The nanobody covered a patch of helix and neighbouring loops on a DUF835 domain-containing protein from Methanomassiliicoccales. The helical part offered charged and polar side chains beside a tyrosine. Structures and outcomes were both computed, so every statement about binding reflects a predicted interface and not a measurement.

Target: MPGLTKIETRNEVSLEIGFGNGVPLIDRGRVYLVREKRMDKTIRLLQDFDYSGAATMCVSRTHPDLLRERLPGSEIEAIWLSERSGDNNISPDQLHKILHRIDHFLMRNKNSVVMLDGIEYLTLFNEFQKVQMFVEEVNDMIMTSGSILLMPVDPDALDTRSIARLSRYTEVI

Starting nanobody: DVQLVESGGGLVQPGGSLRLSCAASESIVGDYPMAWYRQGPGEQRELVAVILWTGGISYADSVKGRFTISRDNAKNMVYLLMSNLRPEDTAVYYCNRGKKGPWGQGTQVTVSS

Modelled complex:
Amino acid sequence: MPGLTKIETRNEVSLEIGFGNGVPLIDRGRVYLVREKRMDKTIRLLQDFDYSGAATMCVSRTHPDLLRERLPGSEIEAIWLSERSGDNNISPDQLHKILHRIDHFLMRNKNSVVMLDGIEYLTLFNEFQKVQMFVEEVNDMIMTSGSILLMPVDPDALDTRSIARLSRYTEVI
Amino acid sequence: DVQLVESGGGLVQPGGSLRLSCAASESIVGDYPMAWYRQGPGEQRELVAVILWTGGISYADSVKGRFTISRDNAKNMVYLLMSNLRPEDTAVYYCNRGKKGPWGQGTQVTVSS
């Protein structure tokens, strides 16, 4: 059911994320596949949600320093999908570790938003069916936590069948 | 770096109106949250109004119903229309992208009989 999306985590300003005359584009408990090449829409949505006070986690193949440059003034929990060692680095072949970190974040943060960039990168290290199951598990967590997941995906980076399979459980924007 | 320049402030009687303008040096007004803040004498800066990238608008309770934020993406401008002004609206008004500085000089609004 459509409604206004409202995320409040810091008690600064209570904002509702909606477009036009109150018809929401982004609902809580939903996973959105954002079709784009360079995360421009996703970053802009994250900025709106951060302004609304949402706790934010980013899992990405983009280095956290670069993400923070694009989200100035935002406090984000960032996981770098990388084979390099580091406290907040997770190898793209370790889907269970990624899942655990997302679950831990969602349990601690009501009305939160998660960005998961790099689904195509994950498919380089895992069979697609495993990546699909991983996304379905995250979807379950998002639905039960009332949070929002944004997945920027370049539609040219995955074949049509793969996009269709991911789209079964996501809203495409 | 983006520069934001506020204008349109002045001296006005209680009950009067003013329209503040914010000119951005780059084409960013339609792509980011844009906000007006104000700071009265001896007070901390407070959020007055915000317009989100998605178009959502919110106001501080103290100005709701009297102030209107808007933007013109073609002119790269953000506006704050202030109506039914009160002495407690006296402050320096600033616009900003998101929550982060740097802050400009702002524009002074003084509501006095």

Numbering is sequential along each chain, with no antibody scheme, and all edits were to the binder. At the start, binder Trp53 and Thr54 in CDR2 hydrogen-bonded to target Asp48, while binder Pro33, Tyr37, Val50 and Lys99 gathered around target Tyr51.

## Mutant 1

P33L with T54N ranked far worse than the start. Binder Pro33 had rested against target Gln47 and Tyr51, and binder Thr54 had bonded to target Asp48 through both backbone and side chain. The mutant could not be placed reliably on the target, and either edit could have been responsible.

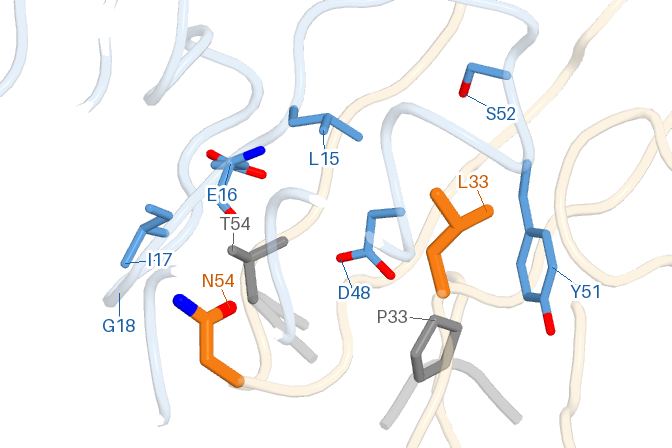
T54N and P33L near target Asp48 and Tyr51, with old side chains gray, new ones orange and target residues blue. These views use one predicted model apiece and draw its polar contacts as dashes; the text goes by what most predictions agree on, which may be fewer bonds.

## Mutant 2

W53A, G56Y and K100Y strengthened predicted binding and gave the new working design. Binder Ala53 kept the tryptophan's contacts with target Arg44 and Asp48 but gave up Leu45. As the pose shifted, binder Thr54 settled against target Arg44 and Leu45, perhaps using the freed space. Binder Tyr56 reached target Pro24, and Tyr100 in CDR3 added a hydrogen bond to target Asp50. No single edit could be credited.

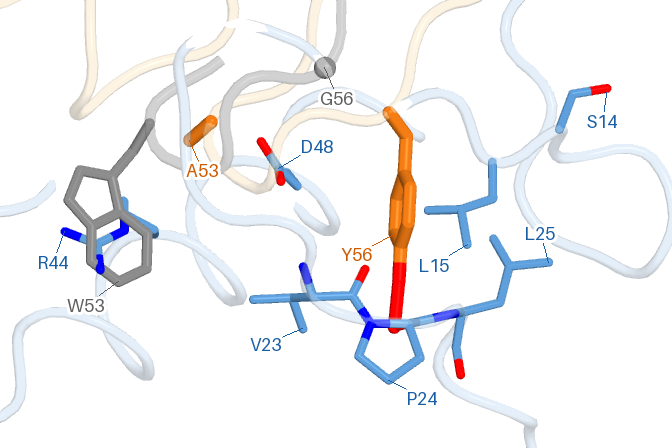
W53A and G56Y with target Pro24, Arg44 and Asp48.

## Mutant 3

Adding D31R and S58N ranked better, and both were carried forward. Binder Arg31 gave up a salt bridge to target Arg44 and only grazed Gln47. Binder Asn58, where serine had lacked a steady partner, met target Leu15 and bonded to the Glu16 backbone. The pose moved again, pairing binder Glu43 with target Arg10. These loop contacts may have outweighed the lost charge pair.

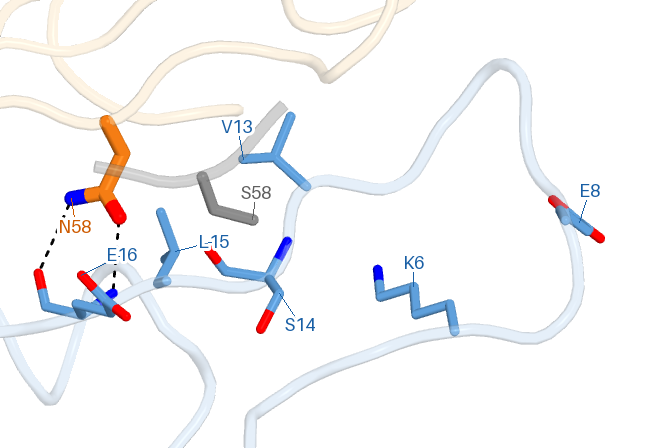
S58N beside target Leu15 and Glu16.

## Mutant 4

Predicted binding was weaker with T54Q and Y56D than with the working design. Binder Gln54 found hydrogen bonds to target Lys41 and Arg44, but lost those threonine's hydroxyl had made to Gly18 and Asp48. Binder Asp56 touched only target Gly18, whereas tyrosine had also covered Glu16, Gly20 and Leu25. A short acid probably suited the neighbourhood of a glutamate poorly.

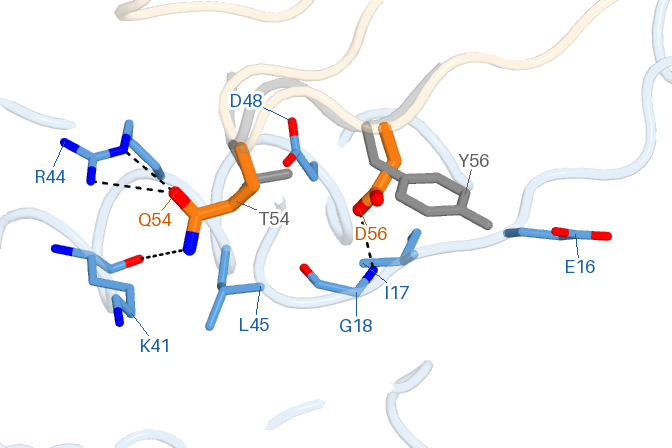
T54Q and Y56D with target Glu16, Gly18, Arg44 and Asp48.

## Mutant 5

Y32K and A53V ranked far worse, leaving no dependable model of the complex. Binder Tyr32 had lain against target Gln47 and Pro72, and binder Ala53 against target Arg44. Losing the ring or crowding the helix with a branched side chain were both plausible causes.

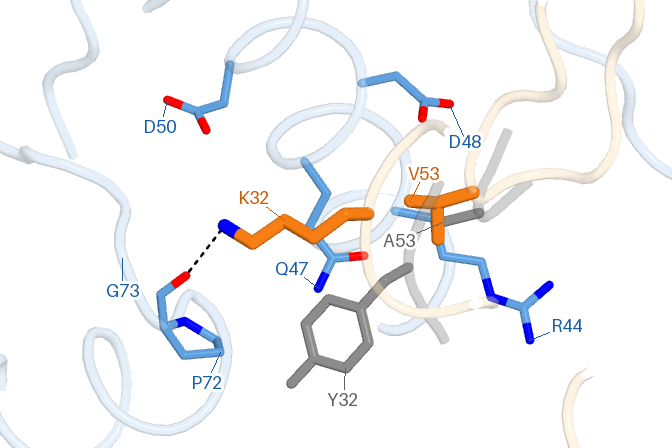
A53V and Y32K near target Arg44, Gln47 and Pro72.

## Mutant 6

With Y56R and Y59W, predicted binding grew stronger, and this mutant became the working design. Binder Arg56 replaced tyrosine's hydrogen bond to target Glu16 with a salt bridge, and lay along Ile17, Gly18 and Leu25. Binder position 59 only brushed target Val13, before and after. The contacts pointed to arginine's combination of reach and positive charge, though the edits were never separated.

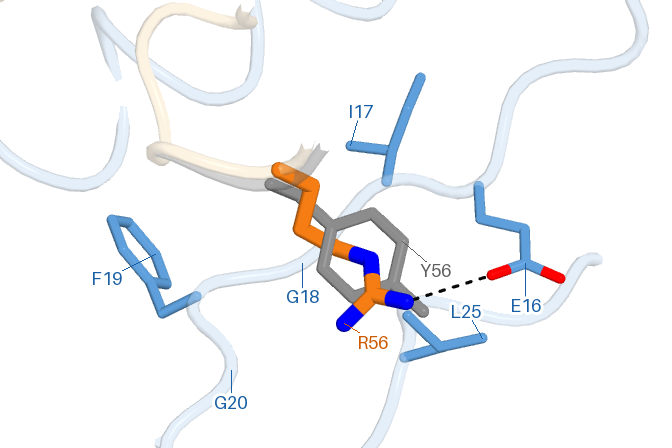
Y56R beside target Glu16, Ile17, Gly18 and Leu25.

## Mutant 7

V50I plus R97K ranked worse than the new working design. Binder Ile50 met target Tyr51 just as valine had, and binder Lys97 lost only glancing contact with target Leu4 and Pro72. Binder Thr54 also stopped packing against target Gly18, but the contacts offered no clear explanation.

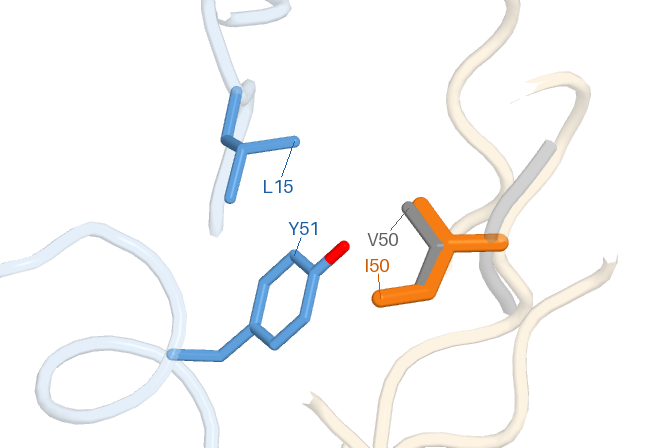
V50I with target Leu15 and Tyr51.

## Mutant 8

P33Y, N96Y and Y100W made predicted binding far weaker. Binder Pro33 had touched target Gln47 and Tyr51, while in CDR3 Asn96 had met target Ile7 and Tyr100 had bonded to target Asp50. Each edit added bulk, so crowding was possible, but the mutant's placement was too uncertain to tell.

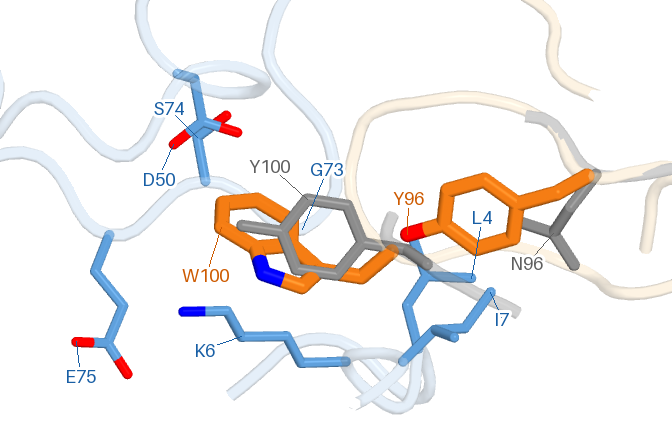
Y100W and N96Y laid onto the earlier design's pose, near target Lys6, Ile7 and Asp50.

## Mutant 9

The pair V50Y and Y100W ranked worse. Binder Tyr50 kept target Tyr51 and reached Val13, Ser14 and Leu15, but binder Asn58 traded its bond to the target Glu16 backbone for one to Ser14. Binder Trp100, lacking tyrosine's hydroxyl, lost the bond to target Asp50 as well as contact with Gly73. The extra packing apparently did not compensate.

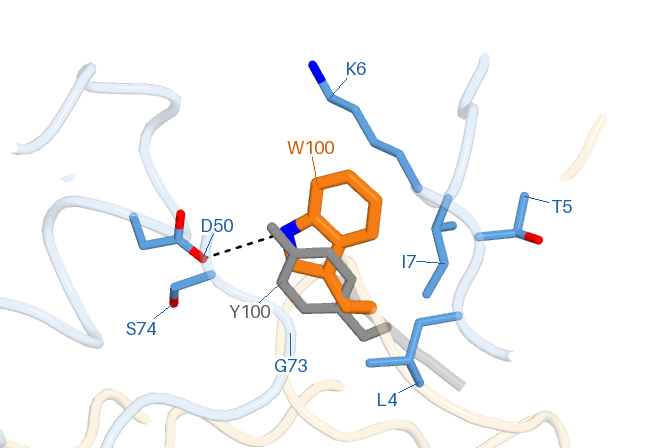
Y100W among target Leu4, Lys6, Asp50 and Gly73.

## Mutant 10

Predicted binding was much weaker after L52I, A53D and R97Y, and no trustworthy pose emerged. Binder Leu52 had touched target Ile17 and Asp48, while binder Arg97 had been peripheral. Since the backbone of binder Ala53 had bonded to target Asp48, aspartate there may have brought like charges together.

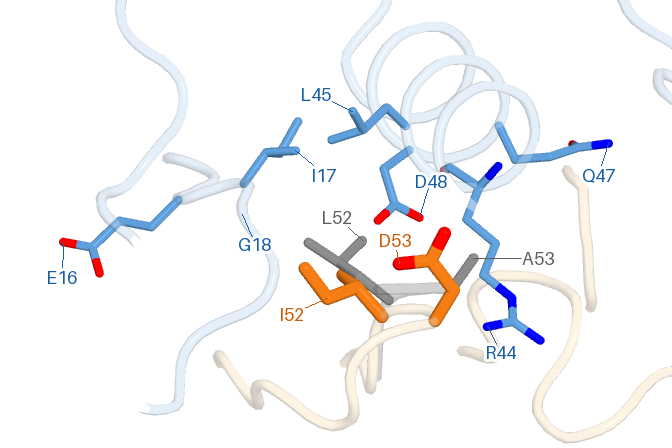
A53D and L52I overlaid on the earlier design's pose, with target Ile17, Arg44 and Asp48.

## Mutant 11

A35I and L52F ranked far worse. Binder Ala35 had sat at the edge of target Tyr51, and binder Leu52 had spanned target Ile17 and Asp48. Larger side chains may not have fitted there, although the mutant gave no reliable contacts to confirm it.

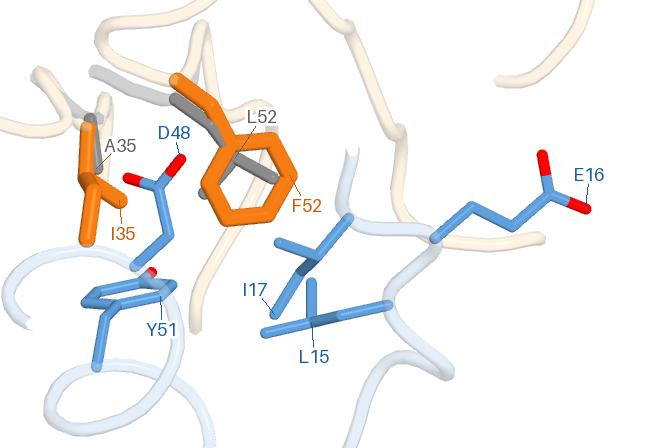
L52F and A35I set onto the earlier design's pose, near target Ile17, Asp48 and Tyr51.

## Mutant 12

Combining T54N with N58G left predicted binding far weaker and the pose unresolved. Binder Thr54 had linked target Gly18 to Asp48, and glycine removed the binder amide that had held the target Glu16 backbone. T54N had also accompanied the large drop in mutant 1, which cast suspicion on it without isolating it.

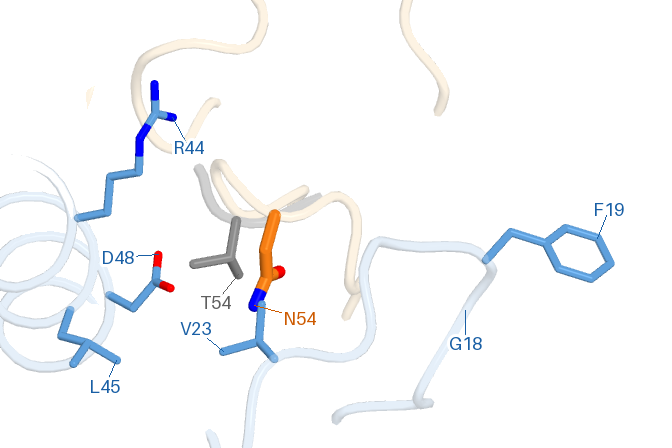
T54N with target Gly18, Phe19 and Asp48.

## Mutant 13

Y32F with A53W ranked far worse and could not be docked convincingly. Binder position 32 lost only a hydroxyl from the ring that had met target Gln47 and Pro72, whereas binder position 53 gained considerable bulk beside target Arg44. Tryptophan had fitted there at the start, so any clash presumably depended on the later edits and shifted pose.

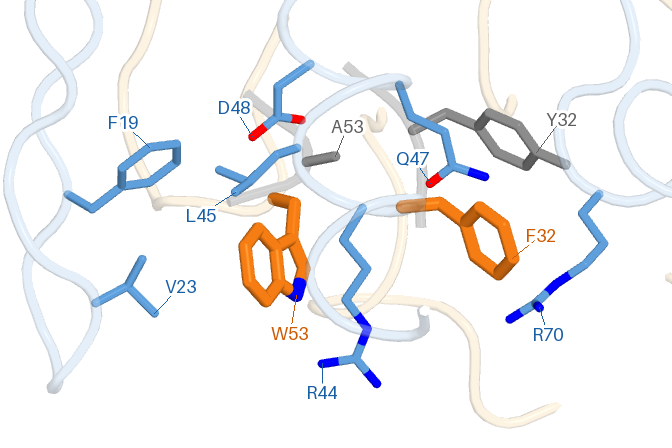
A53W and Y32F near target Arg44, Gln47 and Asp48.

## Mutant 14

Y32F, N58D and Y100W weakened predicted binding. Binder Phe32 preserved the contacts with target Gln47 and Pro72, suggesting that A53W had been the larger problem in mutant 13. Binder Asp58 left target Leu15 and Glu16 for Val13, possibly repelled by the glutamate. Binder Trp100 again lacked the bond to target Asp50, and binder Tyr37 lost its bond to target Tyr51.

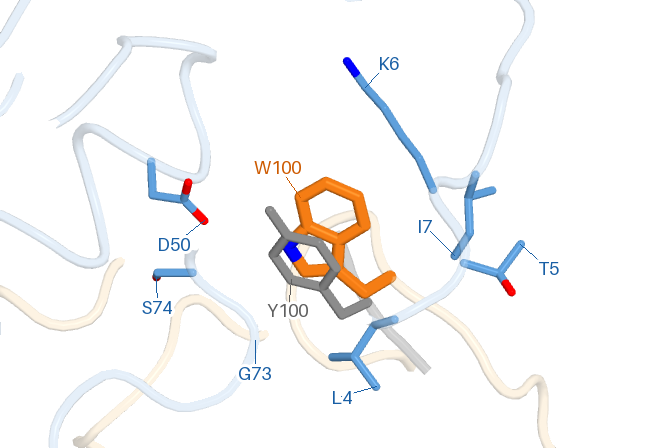
Y100W with target Leu4, Thr5, Lys6 and Asp50.

## Mutant 15

The mutant carrying R31L, P33Y and Y100S ranked far worse, with no credible placement. Binder Arg31 had hardly touched the target. Likelier causes were replacing compact binder Pro33 beside target Tyr51, or removing the binder Tyr100 side chain that had reached target Leu4, Lys6, Asp50 and Gly73.

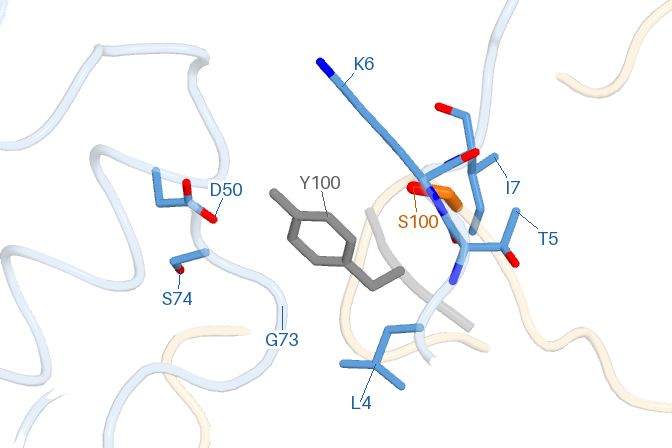
Y100S laid onto the earlier design's pose, near target Leu4, Lys6, Asp50 and Gly73.

## The best design and the target's preferences

Mutant 6 was the best overall, differing from the start by D31R, W53A, G56R, S58N, Y59W and K100Y. It ranked far better than the starting nanobody, though its predicted interface was only moderately confident.

Final nanobody: DVQLVESGGGLVQPGGSLRLSCAASESIVGRYPMAWYRQGPGEQRELVAVILATGRINWADSVKGRFTISRDNAKNMVYLLMSNLRPEDTAVYYCNRGKYGPWGQGTQVTVSS

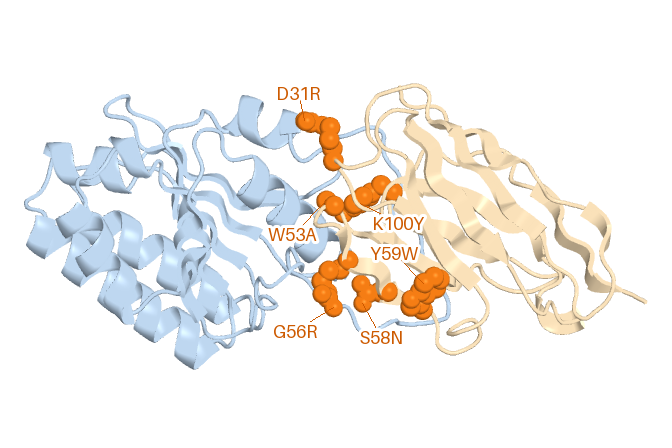
The whole final complex, with the target pale blue, the binder pale orange and side chains that differ from the start as orange spheres.

The predictions favored a CDR2 that joined the target's helix to the adjacent loop. That meant binder Leu52 against target Ile17, a small alanine at binder position 53, and the hydroxyl of binder Thr54 between target Gly18 and Asp48. Target Glu16 was best served by a long, positive side chain at binder position 56 and a neutral amide at 58.

Elsewhere they favored compact binder Pro33 and Val50 around target Tyr51, a ring at binder position 32, and tyrosine at 100 to combine packing with a bond to target Asp50. The framework also took part, with binder Tyr37 bonding to target Tyr51 and binder Glu43 and Glu46 pairing with target Arg10.

The predictions disfavored mutants with acids at binder positions 53, 56 or 58, added bulk at 33, 35, 50, 52 or 53, or replacements for Thr54 or Tyr100. Because every mutant combined edits, each of these preferences remained an inference.